The target is the bacterial ribosomal RNA small subunit methyltransferase D.

Target sequence: MPKRRKFTDLKPTTGLVKNALFNILGDISELRFLDLFAGTGQIGLEAERRGAFVVFVEINKKRANEIKKKTKKGKVYTGDVLKVLPRLGEFEIIFADPPYGYQNYKLLLELGQSNLSEGGLFIVEHFKKTDLKPLTPEGLEVEEERTYGDTVLTFFRKKEG

Starting binder sequence: NEFAGLEELIDAIYEGREEEIERILSEALKKSEEVQRVFLYFYQEVMKEMRRRGRLSREEIREAFEETVARVREFMREEREAEGEGPQ

Modelled complex:
């Protein structure tokens, strides 16, 4: 008989999380959207399809080149997110999907809050056991958390200065 | 020196040598939390000022570093006090 999969091996599909994200965000047309750890660009390309102005950051050169081929007007940076962020301006929405086992969430949030416009939203997709709430920098507050199996979307809102 | 590479970073920023900036920041990311914060916040602040003003002198870049060190140390002192007083 085939072995039953362990519950700990199950992950929600990218499609489920993507749909949930954009349902929560609503109308993002003409907003500036930053896709960090963009991968193949699925999130940022969807944001562009919905009318956002998108910047992508992806460290893997092949994946970054694939995004360049697919985006119509987006800017693509090939590099480490922590080293690219200081070179960027402000965004109404930042989305980050760091790789499994990422070690620098604290620095990511501390540095990236400066890339949010007033009232901007920083969304992080992460493993449920990696609690990000204790890492919240002073300029951000946790607005919402949404759980999809082992994956969490944590929504950080930039406080008014 | 805990901030090894500082003078090289100031020079690289002043001259716009992006590959050298990348290398120095990569080395800083391997060091203590204080060093990581100082170099990244410093770089972020300088880049922000350069976008606003067009360029900075070498002395202005150095002053931004010194201010960043002081700010990071104060923040980390407050952070340690909050953590040490957590159960209090």
């Amino acid at each position: 008989m085939p072995k039953r999969r362990k519950f700990t091996d199950l992950k929600p599909t990218t499609g489920l999380v993507k749909n949930a994200l954009f349902n929560i965000l609503g109308d993002i047309s003409e907003l500036r959207f930053l896709d960090l750890f963009a991968g193949t660009g699925q999130i940022g390309l969807e944001a562009e399809r919905r009318g956002a102005f998108v910047v992508f950051v992806e460290i893997n050169k092949k994946r970054a080149n694939e995004i360049k081929k697919k985006t119509k007007k987006g800017k693509v940076y090939t590099g480490d997110v922590l080293k690219v962020l200081p070179r960027l301006g402000e965004f109404e929405i930042i989305f980050a999907d760091p790789p499994y086992g990422y070690q620098n969430y604290k620095l990511l949030l501390e540095l990236g809050q400066s890339n949010l416009s007033e009232g901007g939203l920083f969304i992080v997709e992460h493993f449920k056991k990696t609690d990000l709430k204790p890492l919240t920098p002073e300029g951000l507050e946790v607005e919402e958390e949404r759980t999809y199996g082992d994956t969490v979307l944590t929504f950080f809102r930039k406080k008014e200065g | 020196n805990e901030f090894a590479g500082l003078e090289e970073l100031i020079d690289a920023i002043y001259e716009g040598r992006e590959e050298e900036i990348e290398r120095i920041l990569s080395e800083a990311l391997k060091k203590s939390e204080e060093v990581q914060r100082v170099f990244l916040y410093f770089y972020q602040e300088v880049m922000k000022e350069m976008r606003r003003r067009g360029r900075l002198s070498r002395e202005e870049i150095r002053e931004a570093f010194e201010e960043t060190v002081a700010r990071v140390r104060e923040f980390m002192r407050e952070e340690r006090e909050a953590e040490g007083e957590g159960p209090q």

Every gain, loss or lack of change described here is a computational estimate, and the structures are likewise modelled rather than measured.

What does Q44M, in the binder's third helix, do to the starting design? Predicted affinity is higher. Q44 lies against the target's P86, L111 and S114, with hydrogen bonds to S114 and the backbone of L111. Methionine gives up those bonds, but keeps the packing and also reaches the target's L85. This largely nonpolar patch seems to suit a flexible, greasy side chain better than an amide. The mutant becomes the working design.

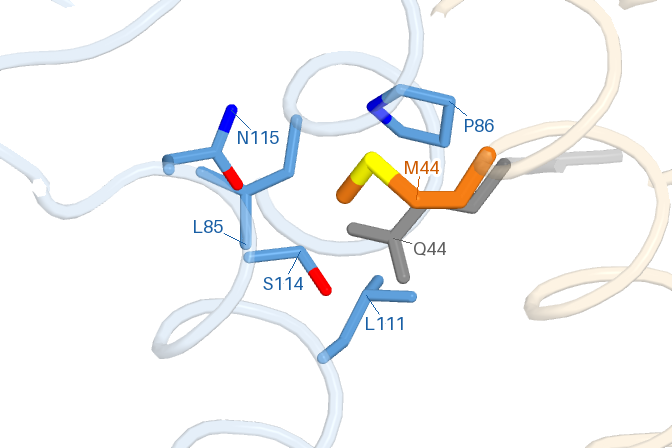
Q44M, with the old side chain in gray, the new one in orange, and target residues L85, P86, L111, S114 and N115 in blue. Dashes in these pictures mark polar contacts in a single prediction; only those that persist from model to model count as bonds in the text.

How does the working design respond to E22D in helix 2? It is more likely to bind, by the model. Both acids rest against the target's K83 and form a salt bridge with it, so the contacts do not explain the gain. Possibly the shorter aspartate loses less freedom of movement in making the same pairing. The working design now carries Q44M and E22D.

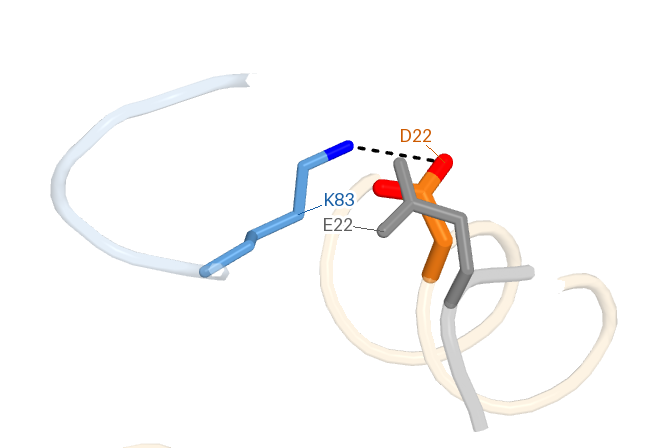
E22D beside the target's K83.

What follows from Y41K in helix 3? This swap lowers predicted affinity. The tyrosine hydrogen-bonds to the target's E110 and packs against E110 and L111, whereas lysine only grazes them. A positive charge might look like a good partner for E110, but no salt bridge appears, and the lost packing is a plausible cost. The working design keeps Y41.

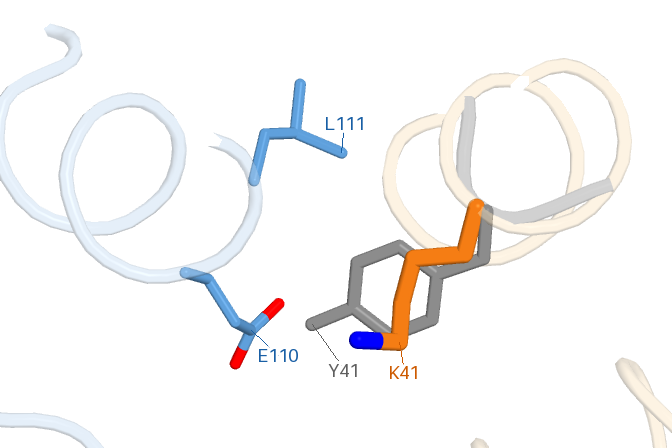
Y41K with the target's E110 and L111.

What happens when G16E, in a binder loop, is combined with L40V in helix 3? Predicted affinity is far lower, and the model cannot place the mutant on the target with confidence. G16 has no lasting contact with the target, while L40 nestles among the target's L82, L107 and L111. Valine may be too short to fill that space, and replacing a glycine could also strain the loop. The two effects cannot be separated, and neither swap is kept.

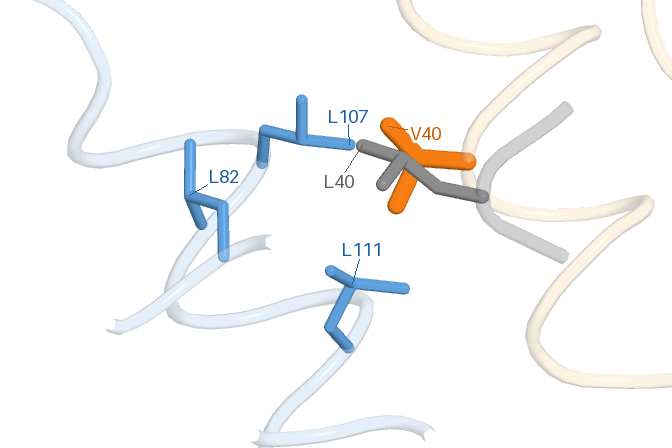
L40V among target residues L82, L107 and L111.

How does Y43I, also in helix 3, compare with the working design? By the model, this mutant is much less likely to bind. Tyrosine lies across the target's P86 and R87, but isoleucine reaches only P86. Nearby, the binder's M44 loses the target's L85, its M47 comes away from P86, and its R51 loses the hydrogen bond to the P86 backbone. A new salt bridge from binder D22 to target R87 does not compensate. The broad ring probably helps seat this whole stretch of helix, and Y43 stays.

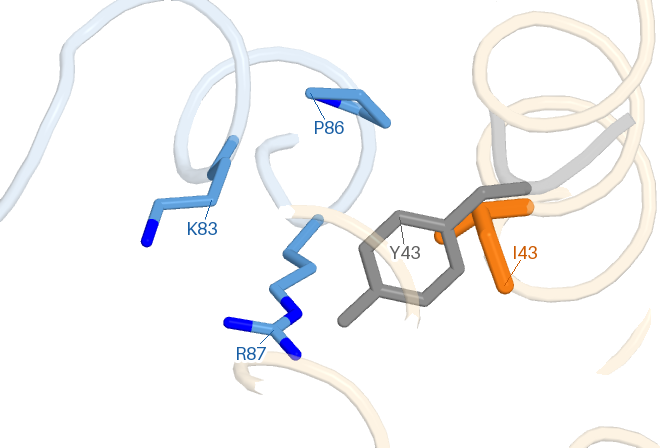
Y43I near the target's K83, P86 and R87.

What is the effect of pairing L29A in helix 2 with E33F in helix 3? The pair has lower predicted affinity. Alanine loses the leucine's contact with the target's K83, and phenylalanine trades a salt bridge to the target's K106 for packing against L107. Other contacts rearrange: the binder's D22 shifts its salt bridge from target K83 to R87, and its L40 leaves L107. At R87, the binder's E18 gains packing, while its Y43 exchanges packing for a hydrogen bond. Either swap could be responsible for the decline, and both are dropped.

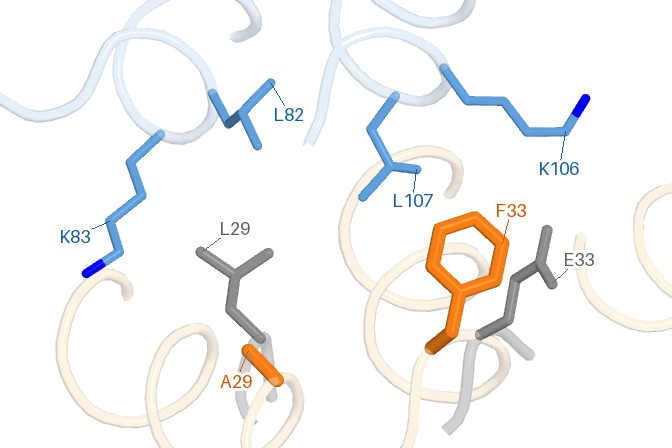
L29A and E33F with target residues L82, K83, K106 and L107.

Where does M44I leave the binder? Predicted affinity falls sharply, and no reliable bound arrangement emerges. In the working design, methionine extends to the target's L85, P86, L111 and S114. Isoleucine is also hydrophobic, but it is shorter and branches next to the backbone. Since even the polar, unbranched glutamine is accommodated here, reach and shape appear to matter as well as greasiness. M44 remains.

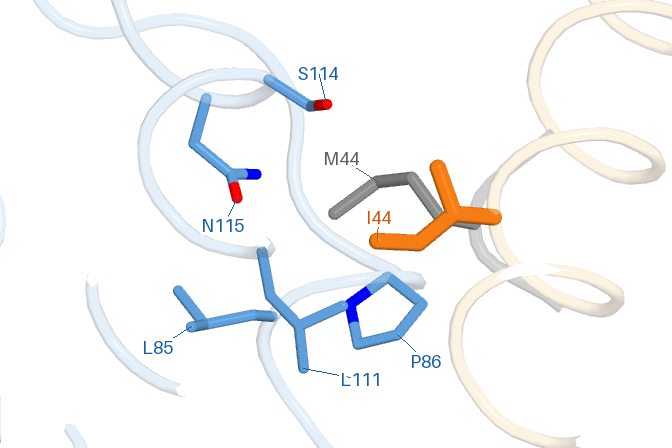
M44I with the target's L85, P86, L111, S114 and N115.

What does the model make of M47R, a turn further along helix 3? It rates the mutant far less likely to bind. Methionine rests on the target's P86. Arginine keeps that contact and adds one with the target's R87, but this brings like charges together, and the salt bridge between the binder's E18 and R87 disappears. Repulsion probably outweighs the added packing, so the working design retains M47.

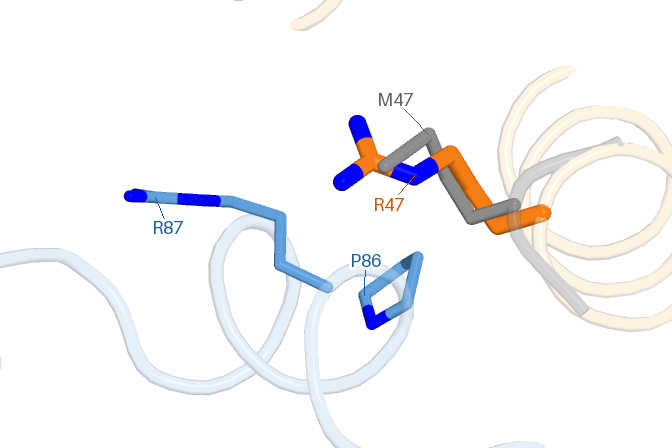
M47R beside target residues P86 and R87.

How do L25D in helix 2 and Y41H in helix 3 fare together? Their predicted affinity is much lower than the working design's. The contacts offer no explanation: aspartate still touches the target's K83, and histidine preserves the hydrogen bond to the target's E110 and the packing on E110 and L111. A charge in place of leucine could be costly to shield from water, and histidine is less hydrophobic than tyrosine, but neither idea is tested alone. Neither swap goes forward.

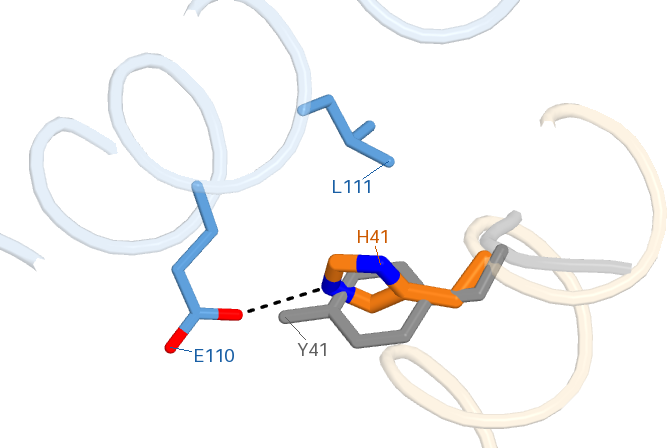
Y41H next to the target's E110 and L111.

What comes of making D22L in helix 2 along with R51K in helix 3? The computed chance of binding is far lower, and the mutant's position on the target is uncertain. Leucine cannot reproduce the salt bridge from D22 to the target's K83. R51 hydrogen-bonds to the target backbone at P86 and L88, and lysine, though equally charged, lacks the broad guanidinium group that can span such sites. Either loss might account for the result, and the working design is unchanged.

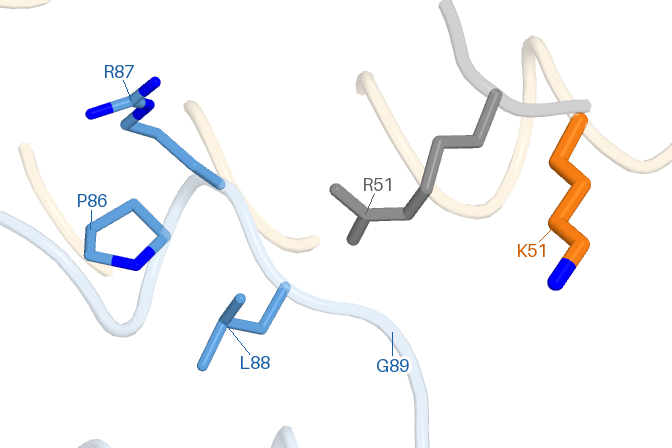
R51K with target residues P86, R87, L88 and G89.

How does the binder do with Y43Q? Predicted affinity drops a long way, leaving no dependable picture of the complex. Glutamine can form hydrogen bonds, but it has no ring to lay over the target's P86 and R87. With both a nonpolar and a polar replacement faring poorly, the likely requirement is the large, flat surface of tyrosine. Y43 is kept.

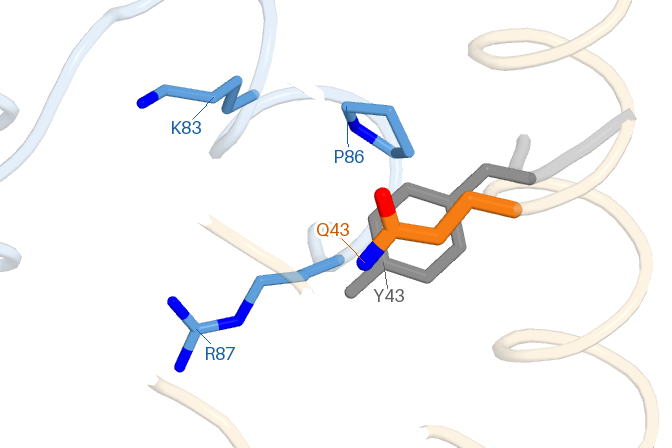
Y43Q with the target's K83, P86 and R87.

Which way does R37N, in helix 3, move the prediction? The mutant is much less likely to bind, and the model finds no convincing placement for it. R37 sits close to the like-charged K106 of the target, but also forms a salt bridge with the target's E110. Short, neutral asparagine would remove both the repulsion and the bridge. The outcome suggests that the bridge matters more, although asparagine is also a poorer helix former. R37 stays.

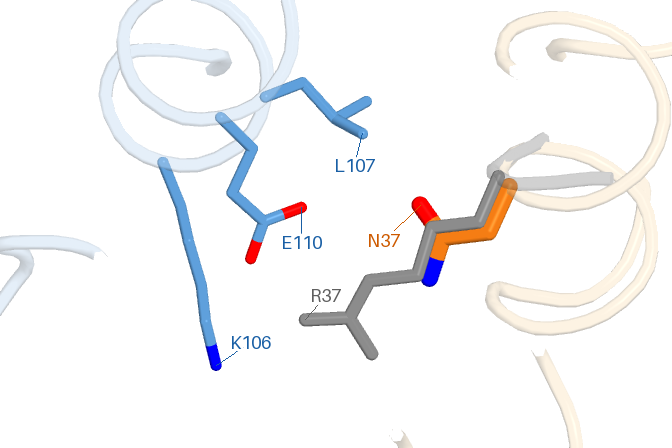
R37N laid onto the working design's pose, with target residues K106, L107 and E110.

What about E79F, in the binder's fourth helix? Predicted affinity is lower. E79 mirrors the binder's R37, forming a salt bridge with the target's K106 while lying near the like-charged E110. Phenylalanine makes no consistent contact with the target. Here too the charge pair seems worth the neighbouring repulsion, and the swap is set aside.

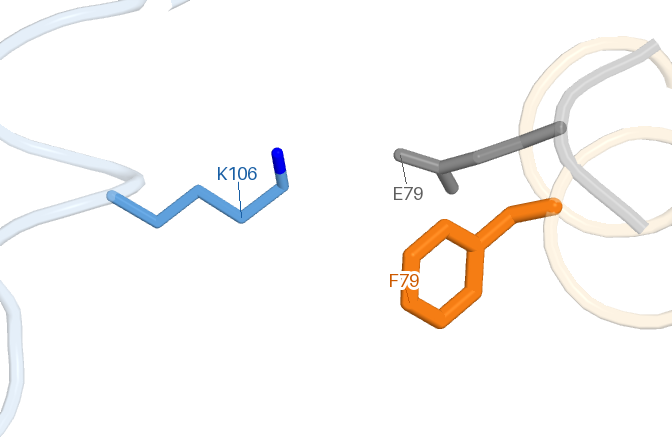
E79F near the target's K106.

What results when D22P and R37I are made at once? Modelled binding becomes far less likely, with no trustworthy structure for the complex. Neither new side chain can make the old salt bridge, from D22 to the target's K83 or from R37 to the target's E110. Proline may also disturb helix 2. The result agrees with R37N but does not show how much each swap contributes, and both are discarded.

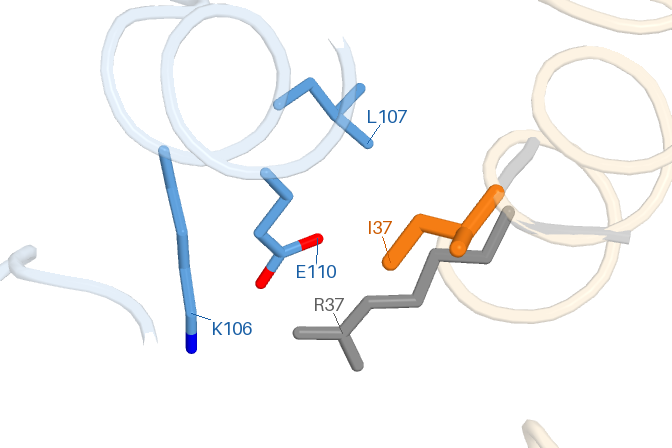
R37I superimposed on the working design's pose, with the target's K106, L107 and E110.

How does a mutant carrying M44Q and M47L compare? It has far lower predicted affinity. Glutamine recovers its hydrogen bonds to the target's S114 and L111 backbone, but loses methionine's packing against L85 and S114. Leucine at binder position 47 still meets the target's P86 and now touches R87 too. The earlier Q44M comparison suggests that restoring glutamine explains part of the drop, while leucine's share is unknown. Both methionines remain.

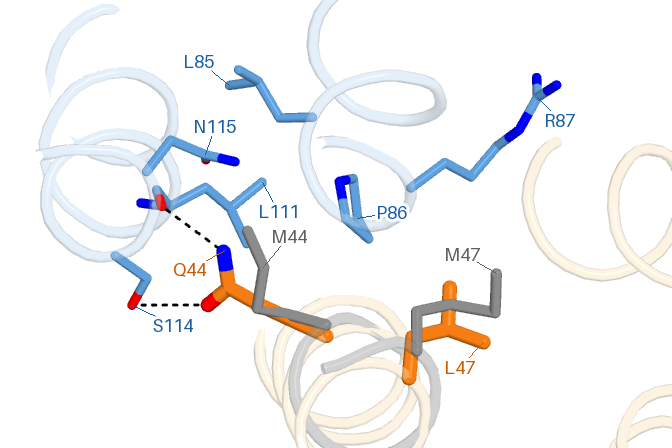
M44Q and M47L with target residues L85, P86, R87, L111, S114 and N115.

What does E33D in helix 3 do? By the model, it makes binding much less likely. Glutamate forms a salt bridge with the target's K106, whereas aspartate holds no stable contact, and new packing between the binder's R51 and the target's G89 does not make up for it. The same shortening preserves the salt bridge at binder position 22, but here it apparently leaves the charge out of reach. E33 is retained.

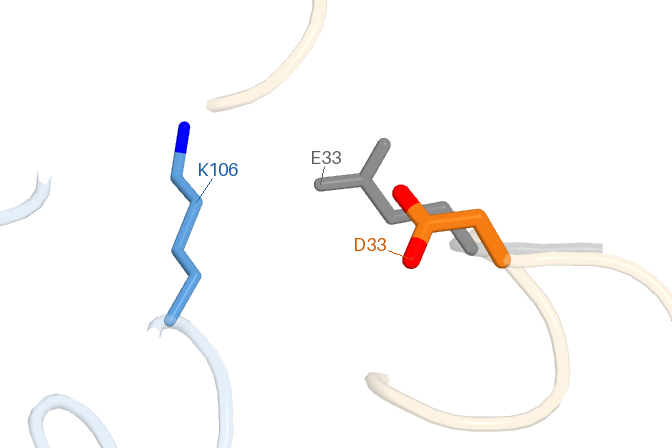
E33D with the target's K106.

What is the outcome of Y41L in helix 3 together with F75L in helix 4? Predicted affinity is higher. L41 gives up the hydrogen bond to the target's E110 but still packs against E110 and L111, which lysine hardly does. Binder residue 75 only brushes E110, before and after. The hydrogen bond therefore looks dispensable in this setting, and the leucines may fit the interface or the binder's own fold better, though neither swap can be credited alone. Both join the working design.

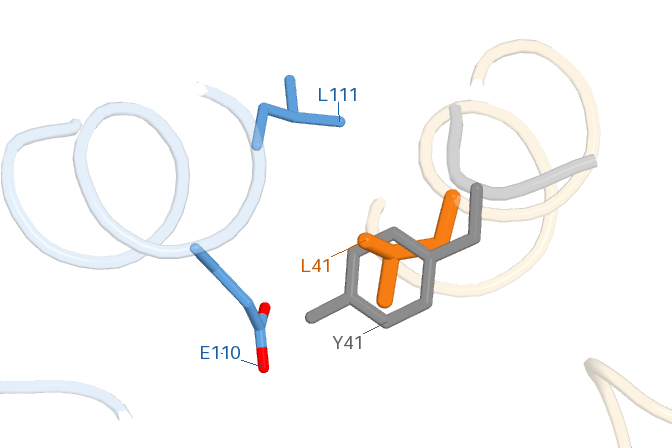
Y41L beside target residues E110 and L111.

The best design of the series carries E22D, Y41L, Q44M and F75L. Its predicted affinity is far higher than that of the starting design, and its interface is modelled with confidence.

Its sequence: NEFAGLEELIDAIYEGREEEIDRILSEALKKSEEVQRVFLLFYMEVMKEMRRRGRLSREEIREAFEETVARVRELMREEREAEGEGPQ

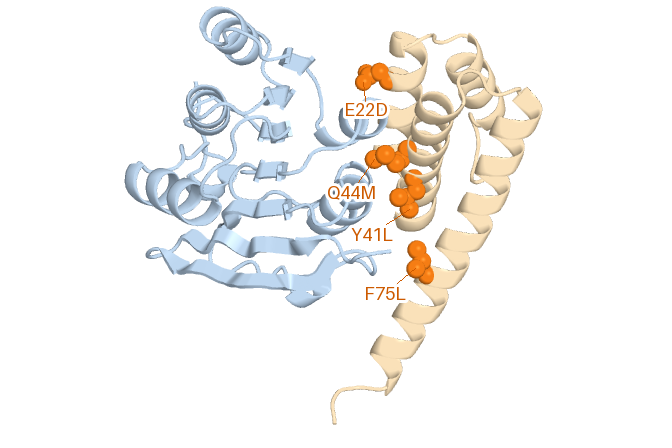
The whole final complex, with the target in pale blue, the binder in pale orange, and the side chains that differ from the start as orange spheres.

Against this target, the predictions favor a binder whose third helix presents a well-fitted nonpolar face. Binder position 44 does best with long, unbranched methionine, reaching the target's L85, P86, L111 and S114. Position 43 favors tyrosine's ring over the target's P86 and R87, with an uncharged M47 beside it. The binder's L40 covers the target's L82, L107 and L111, and position 41 appears to need packing against E110 and L111 more than a hydrogen bond, with leucine tested only alongside F75L.

Around that face, the predictions favor complementary charges of suitable length. The binder's short D22 pairs with the target's K83, which binder residues L25, S26 and L29 also contact. The longer E33 and E79 pair with target K106, R37 with target E110, and E18 with target R87, while R51 holds the target backbone at P86 and L88. The changes to avoid are isoleucine or glutamine at binder positions 43 and 44, a positive charge at 41 or 47, a shorter acid at 33, and removal of the charges at 37 and 79. Swaps at 25, 29, 40 and 51, and loss of the acid at 22, are seen only in double mutants with lower predicted affinity, so keeping those residues is the cautious choice.